Mutations in a nanobody designed against a Blastopirellula histidine kinase domain

A lone methionine sits among the small, hydrophobic and acidic residues of a largely helical site on the target, a signal transduction histidine kinase dimerisation/phosphoacceptor domain-containing protein from Blastopirellula. The sequence used may represent only one domain of that protein.

Target sequence: MTADNGATSADAAARKEQLRQLGHDIKSYLGVVTMGFQALDGAKGDPEEFAELFGIIQEDGIKPLKQTVLDMVKLACEEE

Starting nanobody (VHH) sequence: QVQLVESGGGLVQAGGSLRLSCTASGRISSSSRMAWFRQAPGKEREFLATVTSRKGRAYYMDSVKGRFTISRDKGKNTVYLQMDSLKPEDTAVYYCTANEKGPSGYSYWGQGTQVTVSS

The predicted pose of the binder on its target:
């Protein structure tokens, strides 16, 4: 490994910490999805409440979860 | 146009309590849902709790369940967040939100109120 082409020990530690933080964020967003789906069953008889909960699942759970997973993969696979 | 105004933030010692309020300046439909988020420095906004529009049911993230309580007054234009057993990690700007239109997130956001928990 040449000095210019490899990550230093400090760079590797920083990258690992970034991945750890993204992992915690994934768990948080998954929590929103889980909470939301459990709540949806109780809202089946109320279309407006159902739509509200569906929106929370999408906007506060799935969408940021997808982005965080993409960021994690990009960081983990990036060679720079 | 509806404006949401948060109040009740401030400095508090760890283990203490605060009650946040959020009042709409105009008529909010009784079918609106209201929620609380927070954002700590350098972090993404974090969903905390919501109270749904028609049934007024409260839903919480695990990180705050048992310590925070969301409620909405009978007129449905004010939402509260009772925060107990506060920790330094709860330090953040707290935002009130409301959505009156569709499932696409939140139509209105307040300016935020700072909560600082000292050790």
């Amino acid at each position: 490994m040449t000095a210019d082409n490899g990550a230093t020990s400090a760079d590797a530690a920083a990258r690992k910490e970034q991945l750890r933080q993204l992992g915690h964020d994934i768990k948080s967003y998954l929590g929103v999805v889980t909470m939301g789906f459990q709540a949806l069953d109780g809202a089946k008889g109320d279309p407006e409440e159902f739509a509200e909960l569906f929106g929370i699942i999408q906007e506060d759970g799935i969408k940021p979860l997808k982005q965080t997973v993409l960021d994690m993969v990009k960081l983990a696979c990036e060679e720079e | 146009q509806v404006q949401l105004v948060e109040s009740g933030g401030g400095l508090v010692q760890a283990g203490g309590s605060l009650r946040l309020s959020c009042t709409a300046s105009g008529r909010i439909s009784s079918s609106s849902r209201m929620a609380w988020f927070r954002q700590a420095p350098g972090k993404e906004r974090e969903f905390l709790a919501t109270v749904t529009s028609r049934k007024g049911r409260a839903y919480y993230m695990d990180s705050v369940k048992g310590r925070f309580t969301i409620s909405r007054d009978k007129g449905k234009n004010t939402v509260y967040l009772q925060m107990d057993s506060l920790k330094p990690e709860d330090t953040a700007v707290y935002y009130c939100t409301a959505n009156e239109k569709g499932p696409s997130g939140y139509s209105y956001w307040g300016q935020g109120t700072q909560v600082t928990v000292s050790s």

All structures and outcomes described here were computed from models of the binding interface, and none was measured. Residues are numbered sequentially along each chain, without an antibody numbering scheme.

In the starting model, the nanobody's framework residues Phe47 and Met61 covered a nonpolar stretch of the target, Phe47 against Val32 and Met35, and Met61 against Gly31. In the binder's CDR2 loop, Ser53 hydrogen-bonded to target Glu52, Arg54 formed a salt bridge with target Glu48, and Tyr59 hydrogen-bonded to target Glu49 while lying against Met35, Ala39 and Leu53. Arg33 in CDR1 rested on the target's Ile56. Each candidate carried one mutation in the binder and was compared with the parent sequence, meaning the best design up to that point.

The first candidate changed tyrosine 106 to tryptophan in CDR3, and predicted binding was improved. The tyrosine had made no consistent contact with the target, whereas the tryptophan formed a hydrogen bond to the target's Asp60. The indole NH is a good donor for a carboxylate, and the larger ring probably placed it within reach. Binder Tyr59 lost its contact with target Met35, but the balance was favorable, and this candidate became the parent sequence.

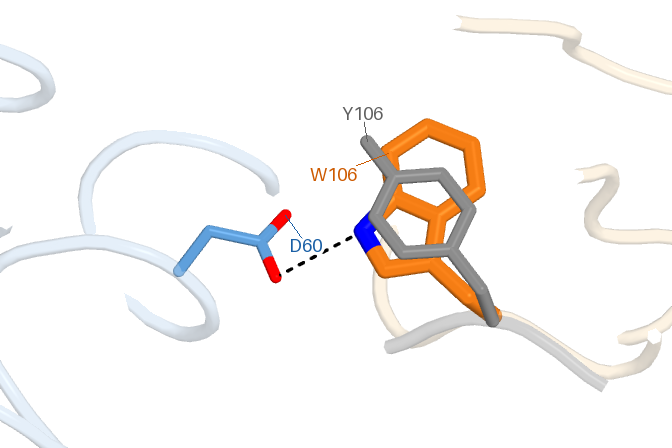
Tyrosine 106 to tryptophan beside target Asp60, with the old side chain in gray, the new one in orange and target residues in blue. Dashes in these pictures mark polar contacts in a single prediction; some don't hold up in repeat predictions, and the text doesn't count them.

Mutating threonine 52 to lysine in CDR2 was predicted to weaken binding. The threonine had sat against the target's Glu49 and hydrogen-bonded to it, and with lysine the complex could not be modelled with confidence. A positive charge might seem a natural partner for glutamate, but a long, flexible side chain was probably a poor substitute for a hydroxyl held close to the backbone.

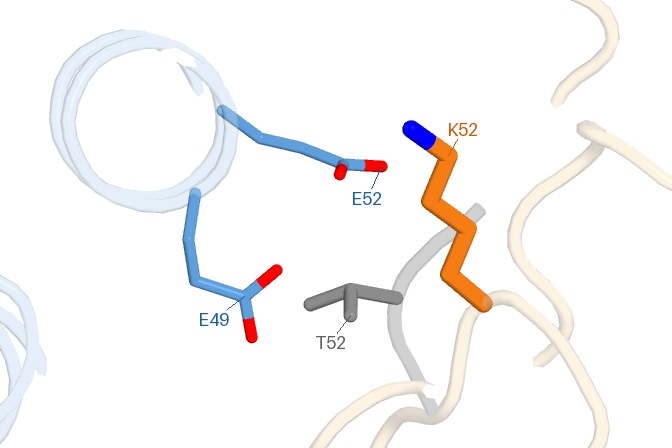
Threonine 52 to lysine, shown with target Glu49 and Glu52.

Changing tyrosine 59 to tryptophan, also in CDR2, gave a large predicted loss. In the parent sequence, the tyrosine lay against target Ala39, Glu49 and Leu53 and made a hydrogen bond to Glu49. No reliable binding arrangement emerged for the tryptophan. Its wider ring may have fitted poorly, and its donor would have been in a different place from the tyrosine hydroxyl.

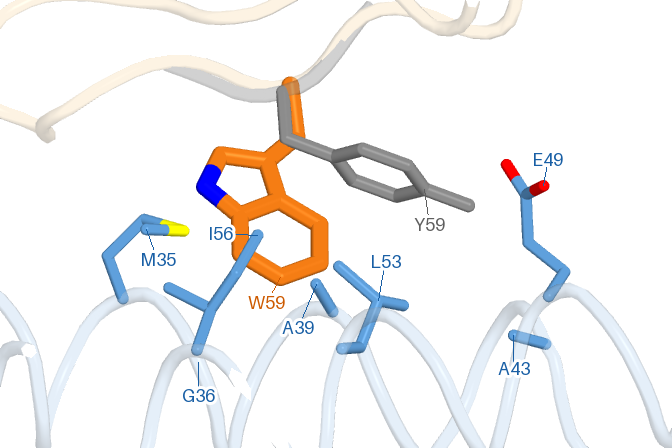
Tyrosine 59 to tryptophan, with nearby target residues including Met35, Ala39, Glu49 and Leu53.

With tyrosine 59 to lysine, predicted binding was much weaker. This model also left the nanobody's placement uncertain. Lysine could in principle pair with the target's Glu49, but it offers no flat ring to cover Ala39 and Leu53. Together, the two substitutions suggested that this position needed both the shape of tyrosine and its hydroxyl.

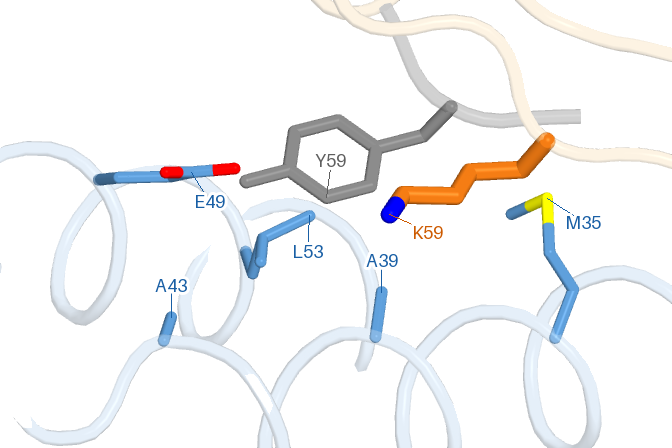
Tyrosine 59 to lysine among target Met35, Ala39, Ala43, Glu49 and Leu53.

In CDR1, arginine 33 to isoleucine was expected to reduce affinity sharply. The arginine had rested against the target's Glu52 and Ile56, and the isoleucine variant produced no dependable model of the complex. Although isoleucine might suit a hydrophobic neighbor like Ile56, its branching near the backbone may have been hard to accommodate.

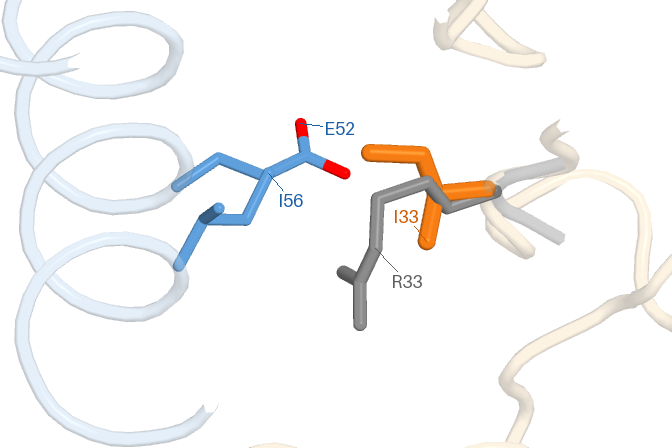
Arginine 33 to isoleucine near target Glu52 and Ile56.

The next candidate changed serine 53 to tyrosine in CDR2, and predicted binding was reduced. The serine had engaged the target's Glu52 through both its backbone and its hydroxyl, while the tyrosine kept only the backbone hydrogen bond. The nanobody shifted, giving its Arg33 a salt bridge with target Asp60 and returning its Tyr59 to target Met35. These gains apparently did not compensate for losing the short side chain's hold on Glu52.

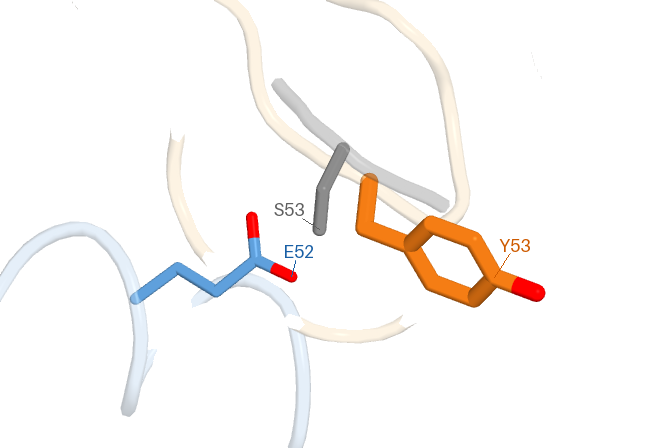
Serine 53 to tyrosine next to target Glu52.

For arginine 33 to tyrosine, the result was a predicted loss. The ring kept contact with the target's Ile56 but not with Glu52. The nanobody also moved on the target, and its Trp106 no longer hydrogen-bonded to target Asp60. Making room for a rigid ring in CDR1 may therefore have cost an interaction in another loop.

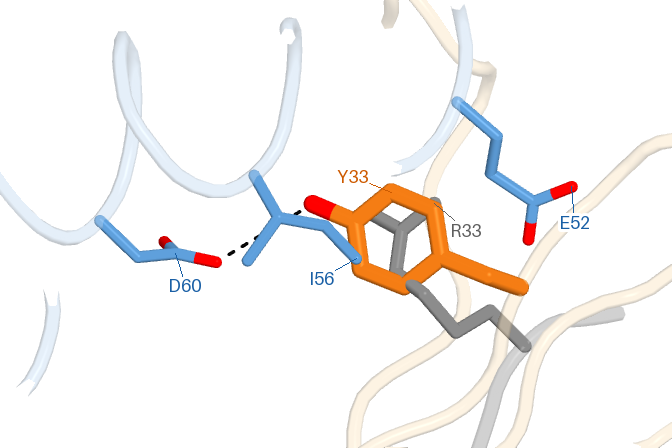
Arginine 33 to tyrosine, shown with target Glu52, Ile56 and Asp60.

Replacing arginine 33 with alanine left predicted binding essentially unchanged. The alanine only grazed the target's Glu52 and did not reach Ile56, and binder Thr52 lost its hydrogen bond to target Glu49. The contacts do not explain why this cost so little. The result did suggest that isoleucine and tyrosine had suffered more from their own shapes than from the absence of arginine. The parent sequence kept Arg33.

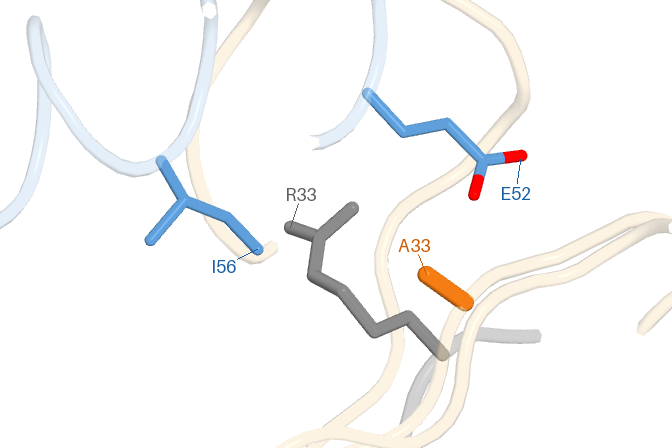
Arginine 33 to alanine beside target Glu52 and Ile56.

Predicted binding was weaker when threonine 52 was changed to isoleucine. The nanobody adopted a different orientation, with the isoleucine against the target's Met35 and Leu53 and no longer at Glu49. Isoleucine branches as threonine does but cannot donate a side-chain hydrogen bond, and its new hydrophobic contacts seemed not to make up for that.

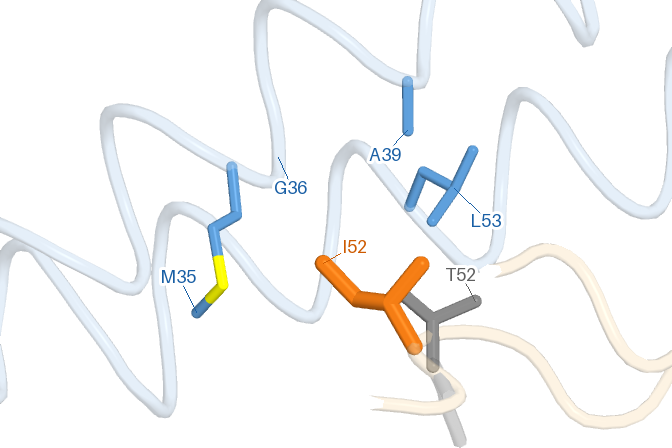
Threonine 52 to isoleucine among target Met35, Gly36, Ala39 and Leu53.

Mutating threonine 52 to tyrosine was predicted to weaken binding greatly. No trustworthy arrangement of the complex was found. Tyrosine has a hydroxyl too, but carries it at the far end of a ring, probably too far out to reproduce the threonine's close contact with the target's Glu49.

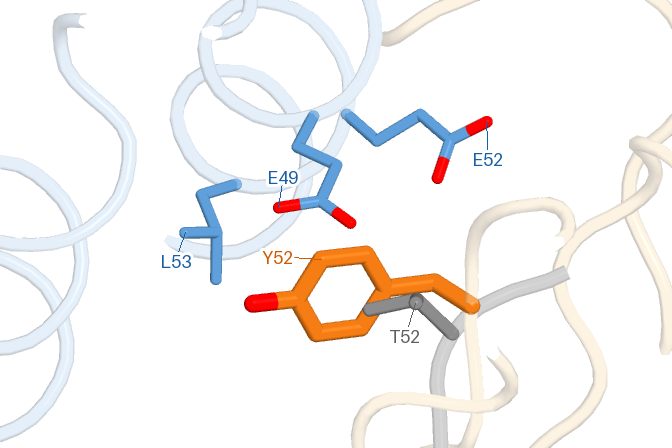
Threonine 52 to tyrosine, shown with target Glu49, Glu52 and Leu53.

Further along CDR2, lysine 55 to threonine was expected to enhance affinity. The lysine had formed a salt bridge with Asp46 in a loop of the target. The threonine instead settled against the helical Glu49 and hydrogen-bonded to it, while binder Arg54 picked up a salt bridge with Asp46. The design thus added a short-range polar contact without leaving Asp46 unpaired, a plausible source of the benefit. The mutation joined Trp106 in the parent sequence.

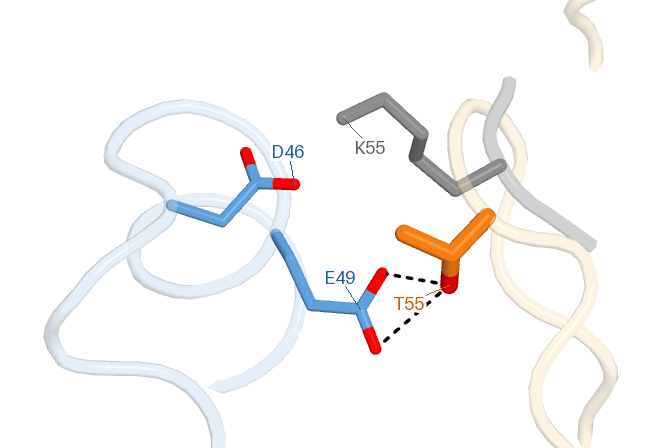
Lysine 55 to threonine, with target Asp46 and Glu49.

At the neighboring position, arginine 54 to serine gave a predicted gain. The arginine's salt bridges with target Asp46 and Glu48 disappeared. The serine stayed against Glu48 and hydrogen-bonded to both the backbone and the side chain of Glu49, and Pro103 in the binder's CDR3 came into contact with target Ala51. Exposed salt bridges often contribute little because water competes for the charges, and the smaller residue may have let the loop sit closer. Ser54 was carried forward with Thr55 and Trp106.

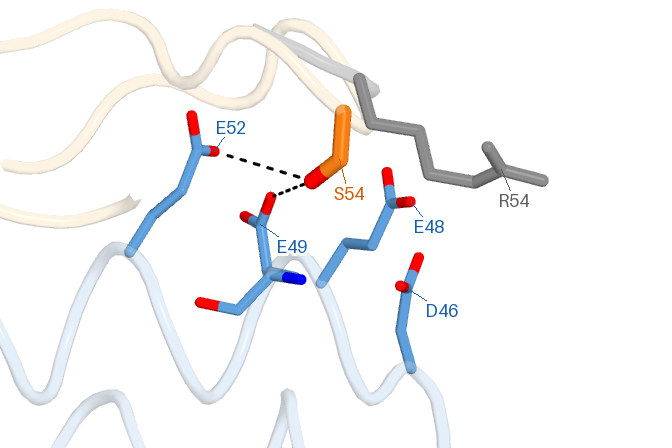
Arginine 54 to serine near target Asp46, Glu48, Glu49 and Glu52.

When arginine 57 was changed to proline in CDR2, predicted binding was severely reduced. The arginine had only brushed the target's Gly42 and Glu49, yet the proline variant could not be placed on the target with confidence. Such light contacts hardly account for the effect. Proline restricts the backbone and removes its NH, so it may have distorted the loop that presented the binder's other side chains to Glu49.

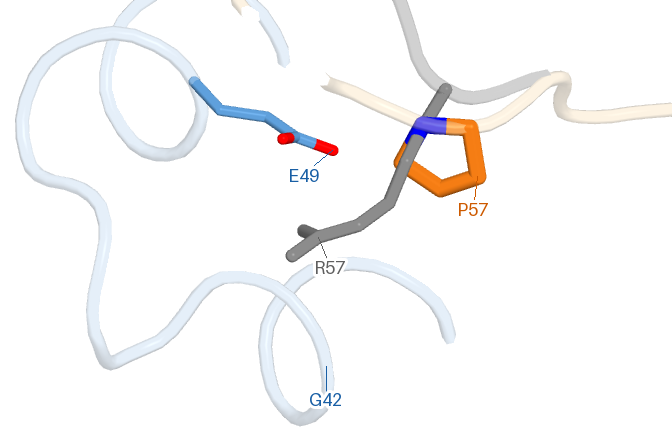
Arginine 57 to proline beside target Gly42 and Glu49.

In CDR3, serine 104 to threonine made no appreciable difference to predicted binding. Both residues lay against the target's Gly55 and Glu59. The extra methyl group seemed to find room, perhaps because glycine has no side chain, but it reached no new partner. The parent sequence retained the serine.

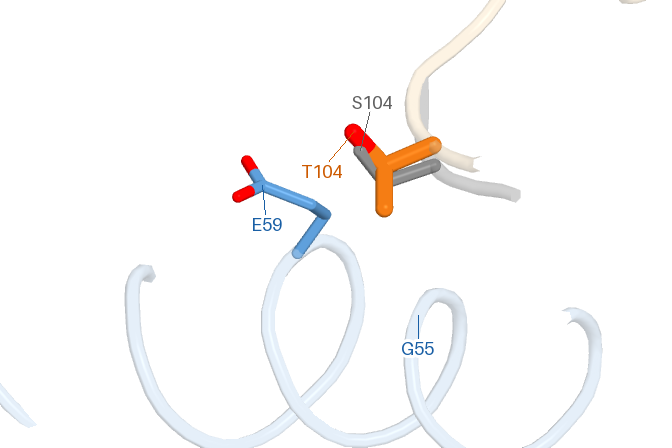
Serine 104 to threonine against target Gly55 and Glu59.

Back in CDR2, serine 53 to threonine brought a large predicted loss. The serine's backbone and hydroxyl had both bonded to the target's Glu52, and with threonine the model gave no convincing complex. Since the hydroxyl was retained, the added methyl probably crowded the site or disturbed the loop geometry. Along with the tyrosine result, this pointed to a position with little tolerance for anything larger than serine.

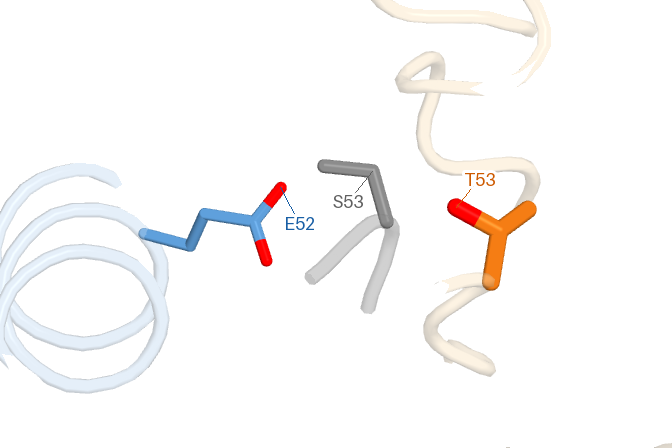
Serine 53 to threonine next to target Glu52.

Threonine 52 to isoleucine was then tried in the parent sequence that now contained Ser54 and Thr55, and predicted binding was far weaker. The isoleucine lay against target Glu49, Glu52 and Leu53 but lacked the threonine's hydrogen bond to Glu49. Binder Ser54 also lost its hydrogen bonds to Glu49, and binder Pro103 left target Ala51. New contacts formed from binder Arg33 to the backbone of target Glu52, from binder Arg57 to target Glu49 as a salt bridge, and from binder Tyr59 to target Met35. The penalty may have been larger this time because the mutation also undid what Ser54 had contributed.

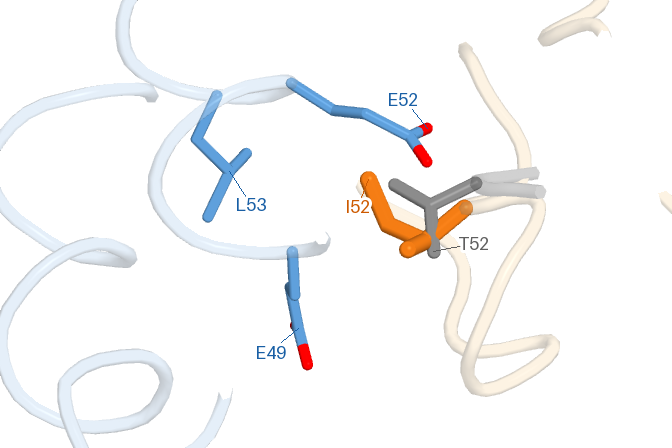
Threonine 52 to isoleucine, shown with target Glu49, Glu52 and Leu53.

Changing tryptophan 106 to lysine was predicted to weaken binding. The tryptophan had rested on the target's Asp60 and hydrogen-bonded to it, whereas the lysine, like the original tyrosine, found no lasting partner. The nanobody shifted, regaining the contact of its Tyr59 with target Met35 and losing that of its Pro103 with target Ala51. Opposite charge alone was apparently less useful here than a broad, rigid ring with a well-placed donor.

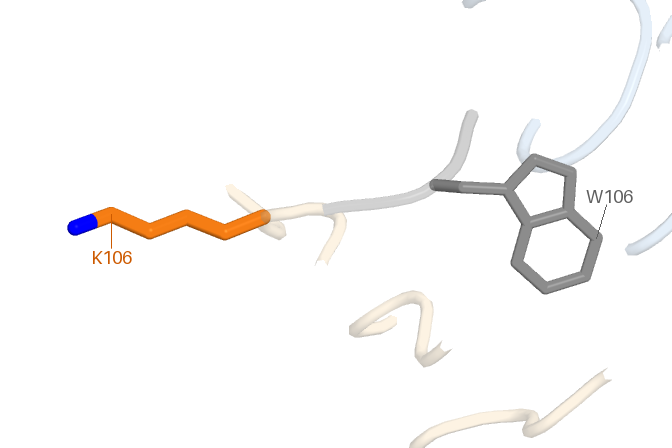
Tryptophan 106 to lysine, with no target residue close enough to be drawn.

With threonine 52 to aspartate, affinity was expected to fall steeply. The threonine had touched target Glu49 and Glu52 and hydrogen-bonded to Glu49, and the aspartate variant had no well-defined placement. Aspartate is close to threonine in size, but it replaced a hydrogen-bond donor with a negative charge beside the target's carboxylates, making repulsion a likely cause.

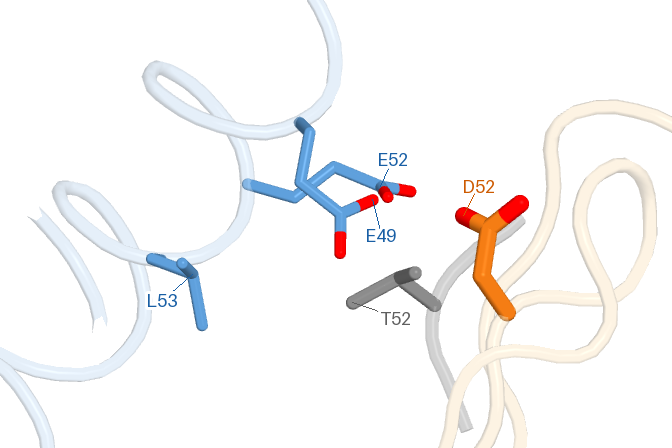
Threonine 52 to aspartate near target Glu49, Glu52 and Leu53.

The best design overall combined tyrosine 106 to tryptophan, lysine 55 to threonine and arginine 54 to serine. Its predicted binding was much stronger than that of the starting nanobody, although the modelled interface was only moderately confident.

Final nanobody sequence: QVQLVESGGGLVQAGGSLRLSCTASGRISSSSRMAWFRQAPGKEREFLATVTSSTGRAYYMDSVKGRFTISRDKGKNTVYLQMDSLKPEDTAVYYCTANEKGPSGWSYWGQGTQVTVSS

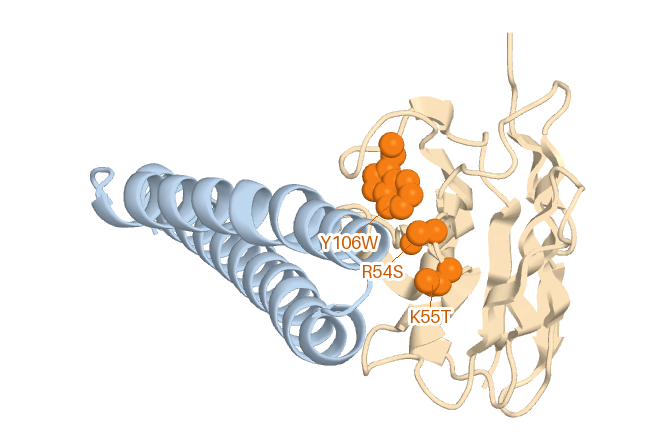
The whole final complex, with the target in pale blue, the binder in pale orange and the side chains that differ from the start as orange spheres.

For this target, the predictions favored meeting the acidic residues with neutral hydrogen-bond donors of the right length. The target's Glu49 was the hub, engaged by binder Thr52, Ser54, Thr55 and Tyr59. The target's Glu52 was best served by serine at binder position 53, and its Asp60 by tryptophan at position 106. Tyrosine was preferred at position 59, where it also covered target Ala39 and Leu53. In the final model, binder Phe47, Thr50 and Met61 covered the nonpolar surface formed by target Gly31, Val32, Met35 and Ile56, but these positions were never varied. Neither was binder Glu44, which lay close to the like charge of target Asp25.

The predictions argued against adding positive charge simply because the site is acidic: lysine was disfavored at binder positions 52, 59 and 106, and short hydroxyl residues outperformed the basic ones at 54 and 55. They also disfavored bulky, nonpolar or acidic replacements at 52, enlargement at 53 or 59, and proline at 57. Position 104 accepted serine or threonine. Position 33 tolerated alanine in place of arginine, which formed a salt bridge with target Glu52 in the final model, but isoleucine and tyrosine there were both predicted to weaken binding.